# A helical minibinder against RNA polymerase sigma-70

The target is RNA polymerase subunit sigma-70 from Bacillota, or possibly one domain of it: MDDREIIGLFWRRDPAALRETAAAYGARLHRLAAGILKNGEDAEEIVNDTYFKAWNAIPPEKPRFLFAYLAKICRFAAFDRLDRSQAAKRSAEIVELTAEMELCIPGDAVERQLESEEIARLLNRFLGTLSEESRRFFVLRYWYADSVRSISERCGVSESRIKVSLYRTRKKLRHYLESEDISL

The starting binder has 64 residues: SPGREKILRLFRKIIEFLIRDLRRFIEALRNGKGVAEAKRRFDFYLFLVRAVGQVLEDAEDEAN

Co-folded model of the target and the binder:
Amino acid sequence: MDDREIIGLFWRRDPAALRETAAAYGARLHRLAAGILKNGEDAEEIVNDTYFKAWNAIPPEKPRFLFAYLAKICRFAAFDRLDRSQAAKRSAEIVELTAEMELCIPGDAVERQLESEEIARLLNRFLGTLSEESRRFFVLRYWYADSVRSISERCGVSESRIKVSLYRTRKKLRHYLESEDISL
Amino acid sequence: SPGREKILRLFRKIIEFLIRDLRRFIEALRNGKGVAEAKRRFDFYLFLVRAVGQVLEDAEDEAN
């Protein structure tokens, strides 16, 4: 079914418009969204949102090239989702940092690989002992190298509270490192 | 103190890993192979240097 026929279905408010659009362009739209988001489940949600937005916009829209029209909606929705995901990702990096630390160290030698994995496990366990707020400030400060001022602006928390939190977290890290039996 | 000396040894080891992985990252860039993985490893050790380095600075400030 060509674009003119599919747009005709939209104008008649025939639900077959959505089925025919998905059949014609669904795989391409999914690849576009997944390329931006790098997440298959998020891409599926964005493609479904694209269909919903097209259904509400056609009529009165009369796109000459249906895929180009849908791709524009899909890109905007994916980039909007990405902006929200970046904020949530920084809050959630604590959990993902654990997984990345376990995967960080391909072996040079077995011994050196084991030492690197031990350091990563130590830091992961330590991060797990922190409150969510303390963990967030610590990761933003030391992983992302954000300034205390930037953290303050982004989180809506005073610089003083952040400085106190970071100092207390570093003291906890010191005691944790002193107490751990690390084979070096 | 014994605890401080232990953390100093750990910090020196982390710096050795950072220097090694910097060389690997540069090589990965030249070869175009494993760039993302090499960057993640380098960034991980850089994170550790920042955090543990500040722990050591705090300890020296307290000793004043």
């Amino acid at each position: 079914m060509d674009d003119r026929e599919i747009i005709g279905l939209f104008w008649r408010r025939d639900p077959a418009a959505l089925r025919e659009t998905a059949a014609a362009y669904g795989a391409r739209l999914h690849r576009l969204a997944a390329g931006i988001l790098k997440n298959g489940e998020d891409a599926e949600e964005i493609v479904n949102d694209t269909y919903f937005k097209a259904w509400n916009a056609i009529p009165p829209e009369k796109p000459r090239f249906l895929f180009a029209y849908l791709a524009k909606i899909c890109r905007f929705a994916a980039f909007d989702r990405l902006d929200r995901s970046q904020a949530a990702k920084r809050s959630a990096e604590i959990v993902e940092l654990t997984a990345e630390m376990e995967l960080c160290i391909p072996g040079d030698a077995v011994e050196r690989q084991l030492e690197s994995e031990e350091i990563a496990r130590l830091l992961n366990r330590f991060l797990g002992t922190l409150s969510e707020e303390s963990r967030r400030f610590f990761v933003l400060r030391y992983w992302y190298a954000d300034s205390v001022r930037s953290i303050s602006e982004r989180c809506g928390v005073s610089e003083s509270r952040i400085k106190v939190s970071l100092y207390r977290t570093r003291k906890k890290l010191r005691h944790y490192l002193e107490s751990e039996d690390i084979s070096l | 103190s014994p605890g401080r000396e232990k953390i100093l040894r750990l910090f020196r080891k982390i710096i050795e890993f950072l220097i090694r992985d910097l060389r690997r990252f540069i090589e990965a860039l030249r070869n175009g192979k494993g760039v993302a993985e090499a960057k993640r490893r380098f960034d991980f050790y850089l994170f550790l240097v920042r955090a543990v380095g500040q722990v050591l600075e705090d300890a020296e400030d307290e000793a004043n």

The site is mostly helical. Target residues I119, L123, F138, Y142, W143 and L177 form a hydrophobic surface, accompanied by polar S116 and charged residues such as E115, R170 and R174. The binder lays two helices across it, with I7, L10 and F17 on the first, and F44, F47, L48 and V55 on the second, among the residues in contact.

All structures and binding outcomes here come from prediction, not measurement. Each step makes one change to the running best and is compared with it.

## Binder positions around the site

The first step, R41→F, is predicted to be strongly deleterious. Binder R41 rests against target P106, and with phenylalanine there the binder cannot be placed reliably on the target. That modest contact does not explain so large a loss. Arginine stays.

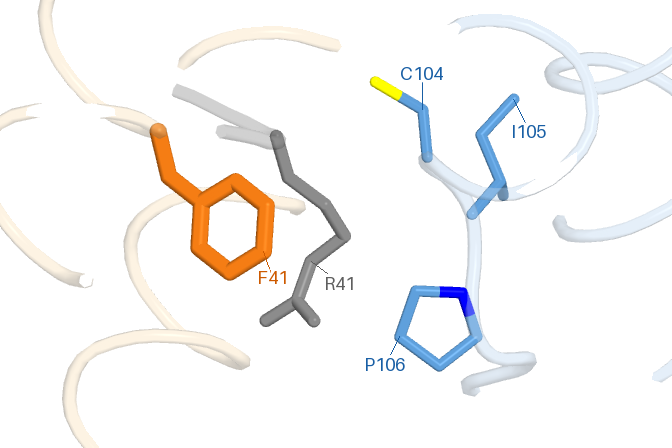
R41→F near target C104, I105 and P106, with the old side chain in gray, the new one in orange and the target's residues in blue. The close-ups each come from a single predicted structure, whose polar contacts are dashed; the text goes by what most predictions agree on, which may be fewer bonds.

R4→Y is predicted to boost binding, and the variant becomes the running best. Arginine and tyrosine alike only graze target E178 from the first helix. The binder settles into a different position, but no direct contact accounts for the gain.

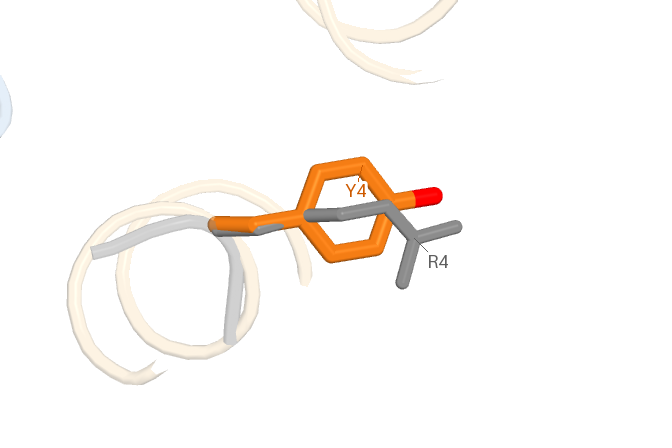
R4→Y, with no target residue near enough to be drawn.

The calculation heavily disfavors L22→P, which is dropped. Binder L22 has no lasting contact with the target, yet the variant yields no trustworthy complex. Proline lacks the backbone NH needed for helical hydrogen bonding, so it probably disrupts the first helix.

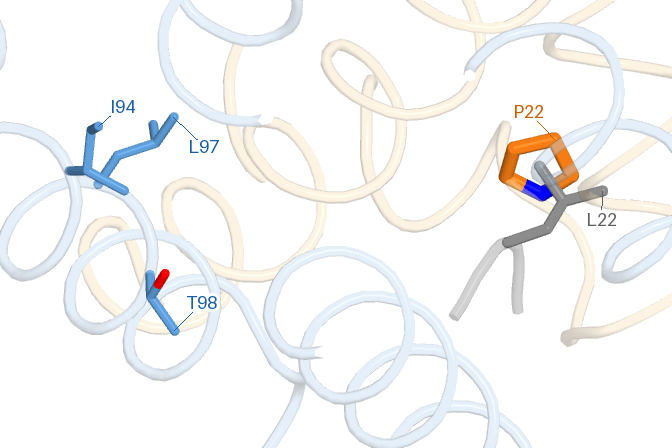
L22→P with target I94, L97 and T98.

## The middle of the second helix

Y45→S is predicted to be neutral, so tyrosine remains. Binder Y45 lies against target S116 and hydrogen-bonds to it, including to its backbone, whereas serine holds no steady contact. As the binder shifts, its F44 meets target M101 and its L48 meets target I119, while its I14 leaves I119. Either the hydrogen bonds are worth little or the new packing offsets their loss.

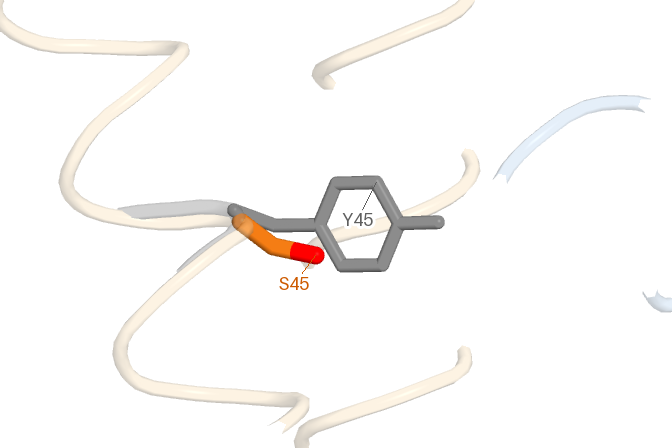
Y45→S, with no target residue close enough to appear.

F47→V brings a large predicted loss and is discarded. Binder F47 nestles among target L123, L127, F138, Y142 and W143, and with valine no dependable binding position emerges. Valine is hydrophobic too, but is probably too short to fill this aromatic-rich pocket.

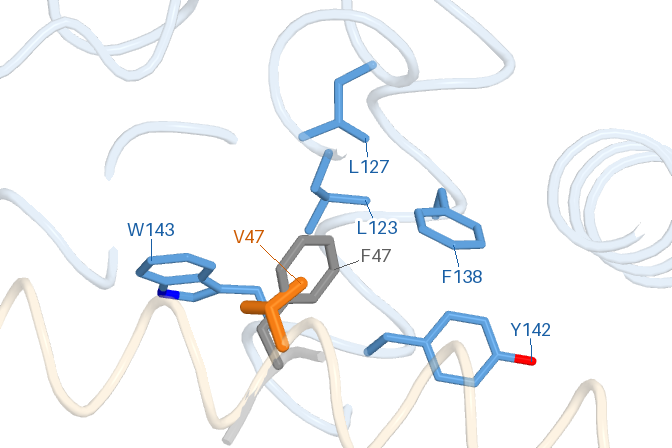
F47→V among target L123, L127, F138, Y142 and W143.

## Hydrophobic side chains on both helices

With L22→I, the design is expected to be a weaker binder, and leucine is retained. The binder shifts, but neither side chain keeps in touch with the target, so the contacts offer no explanation. Isoleucine branches at its β-carbon and suits a helix less well than leucine, though far better than proline. Helix stability could therefore account for both results at this position.

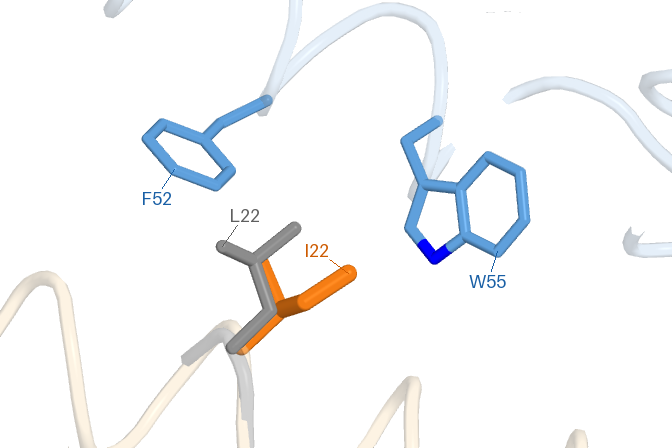
L22→I with target F52 and W55.

F47→I is predicted to diminish binding sharply and is set aside. The phenylalanine ring's packing against target L123, L127, F138, Y142 and W143 gives way to a complex too uncertain to interpret. Having one more carbon than valine apparently does not let a branched side chain stand in for a broad, flat ring.

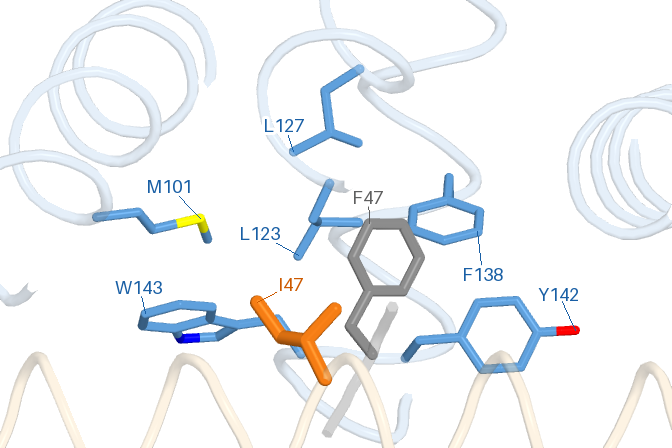
F47→I among target M101, L123, L127, F138, Y142 and W143.

F25→H is strongly disfavored by the calculation, leaving the running best unchanged. In the current model binder F25 leans on target F52, outside the main site. Histidine keeps no target contact, and the binder moves. A smaller, more polar ring may spoil hydrophobic packing, either against the target or within the binder.

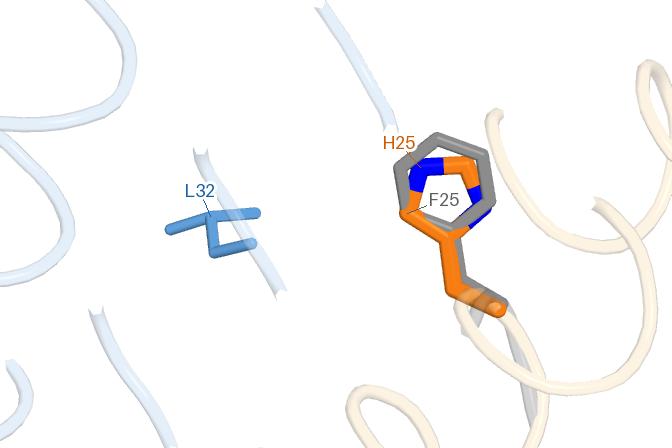
F25→H with target L32.

Y45→W is predicted to be beneficial and joins Y4 in the running best. Tryptophan gives up tyrosine's hydrogen bonds to target S116 but still lies against that residue, and it also reaches target I119. The binder shifts, bringing its R40 against target E100. Read alongside the neutral serine result, this suggests that the hydrogen bonds are dispensable and that wider nonpolar coverage helps.

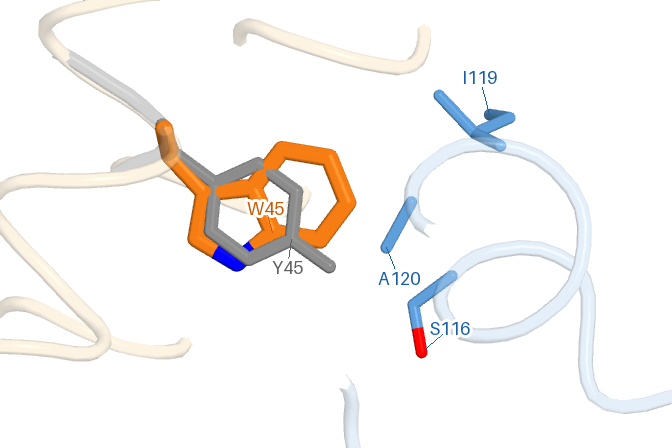
Y45→W beside target S116, I119 and A120.

F25→E is expected to give a much weaker binder and is not kept. In this running best, binder F25 has no persistent target partner, yet the glutamate variant cannot be docked with confidence. Lost contact with target F52 therefore cannot explain both replacements. More plausibly, F25 supports the binder's own fold, a job that polar side chains do poorly.

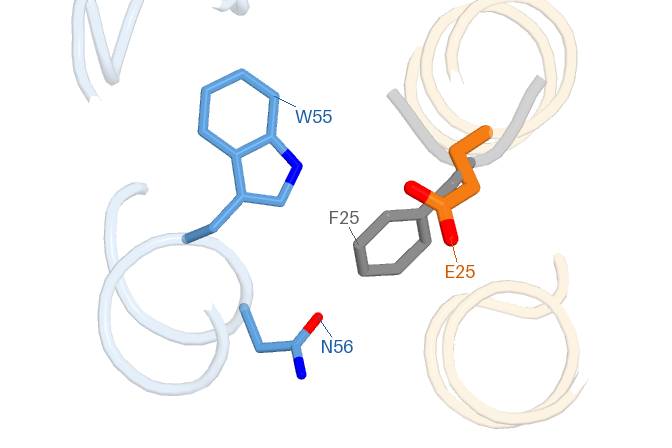
F25→E with target W55 and N56.

## Along the length of the second helix

E37→F leaves predicted binding about the same, so glutamate stays. Binder E37 makes no regular contact with the target, and phenylalanine only brushes target L103. Added hydrophobic surface presumably earns little unless it is well buried.

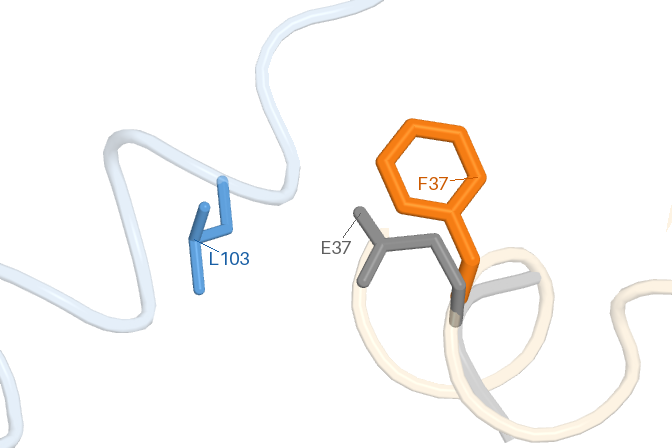
E37→F near target L103.

L48→A gives a predicted gain and is carried forward. Binder L48 presses against target L123, which alanine hardly reaches. The binder repositions, so that its F17 gains target R112 while its R40 loses target E100. Trimming a hydrophobic contact usually carries a cost, but here the small, helix-friendly alanine may let the surrounding side chains seat better.

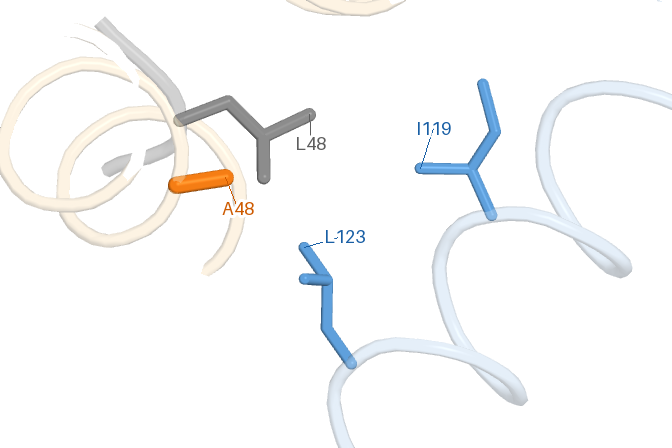
L48→A beside target I119 and L123.

Tried again with W45 and A48 in place, F47→I is predicted to be severely deleterious and is rejected. Phenylalanine here contacts target L127, F138, Y142 and W143, while isoleucine retains only Y142 and W143. The binder also shifts: its L10 leaves target L184, its F17 leaves target R112, and its R24 loses a salt bridge to target D108. An underfilled pocket seems to unsettle even the other helix.

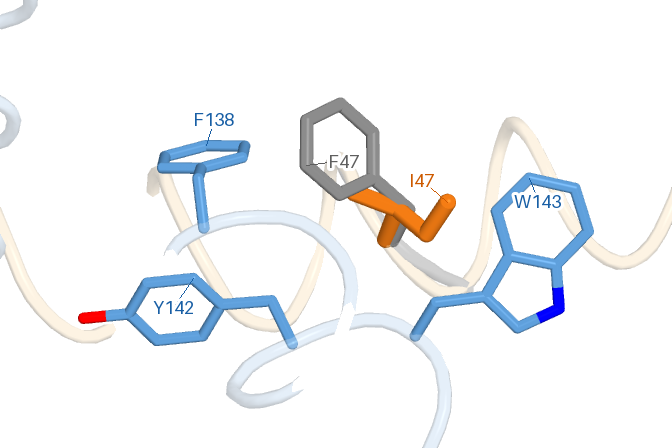
F47→I with target F138, Y142 and W143.

R41→Y produces a large predicted loss, and arginine is kept. By now binder R41 has no stable target contact, yet tyrosine leaves the binder without a credible placement. Both aromatic replacements at this position fare badly, for reasons the contacts do not reveal.

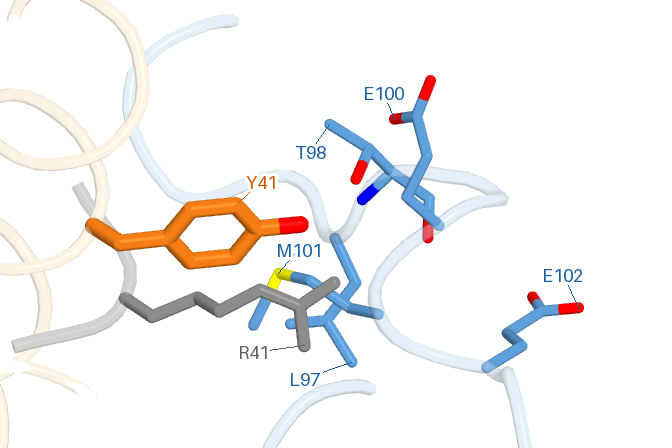
R41→Y near target L97, T98, E100, M101 and E102.

E62→D is neither favored nor disfavored by the calculation, so glutamate remains. Binder E62 forms salt bridges with target K171 and R174. The shorter aspartate keeps the one to R174 as the binder shifts, which suggests that the bridge to K171 adds little.

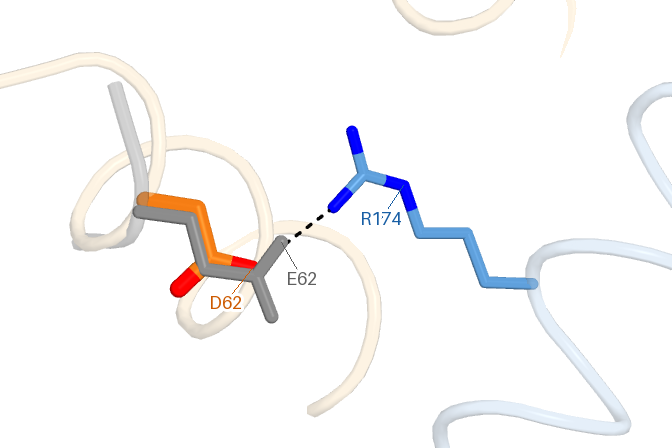
E62→D beside target R174.

## The whole interface

The best design overall carries R4→Y, Y45→W and L48→A. Its interface is modelled with confidence, and it is expected to be a far stronger binder than the starting design.

Its sequence is: SPGYEKILRLFRKIIEFLIRDLRRFIEALRNGKGVAEAKRRFDFWLFAVRAVGQVLEDAEDEAN

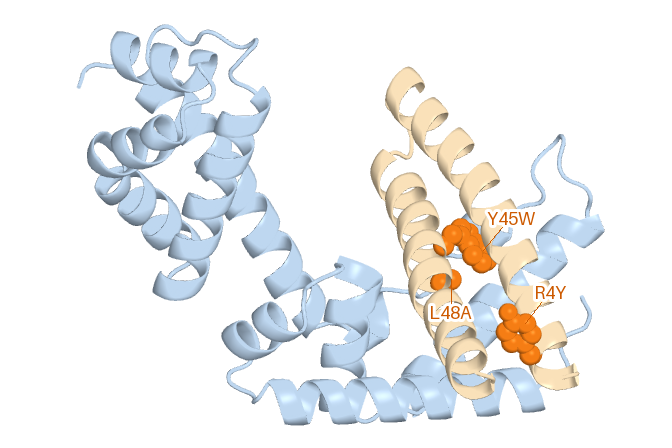
The final complex, with the target in pale blue, the binder in pale orange and the side chains that differ from the start as orange spheres.

The predictions favor a binder that fills the pocket of target L127, F138, Y142 and W143 with phenylalanine at position 47. Nearby, they prefer a broad tryptophan at binder position 45, covering target S116 and I119, and a small alanine at 48. Tyrosine is preferred to arginine at position 4, without a clear structural reason.

In the model, binder I7, L10, F17, F44, A51, V52 and V55 complete the hydrophobic face. Complementary charges border it: binder K13 and R24 pair with target E115 and D108, binder D58 with target R170, and binder E62 with target K171 and R174. Of these binder positions only 62 is varied, and either acidic side chain serves there.

The predictions argue against smaller β-branched side chains at binder position 47, aromatic rings at 41, polar or charged residues at 25, and proline or isoleucine at 22. The last three positions make little direct contact with the target, so a residue outside the interface should not be assumed free to change.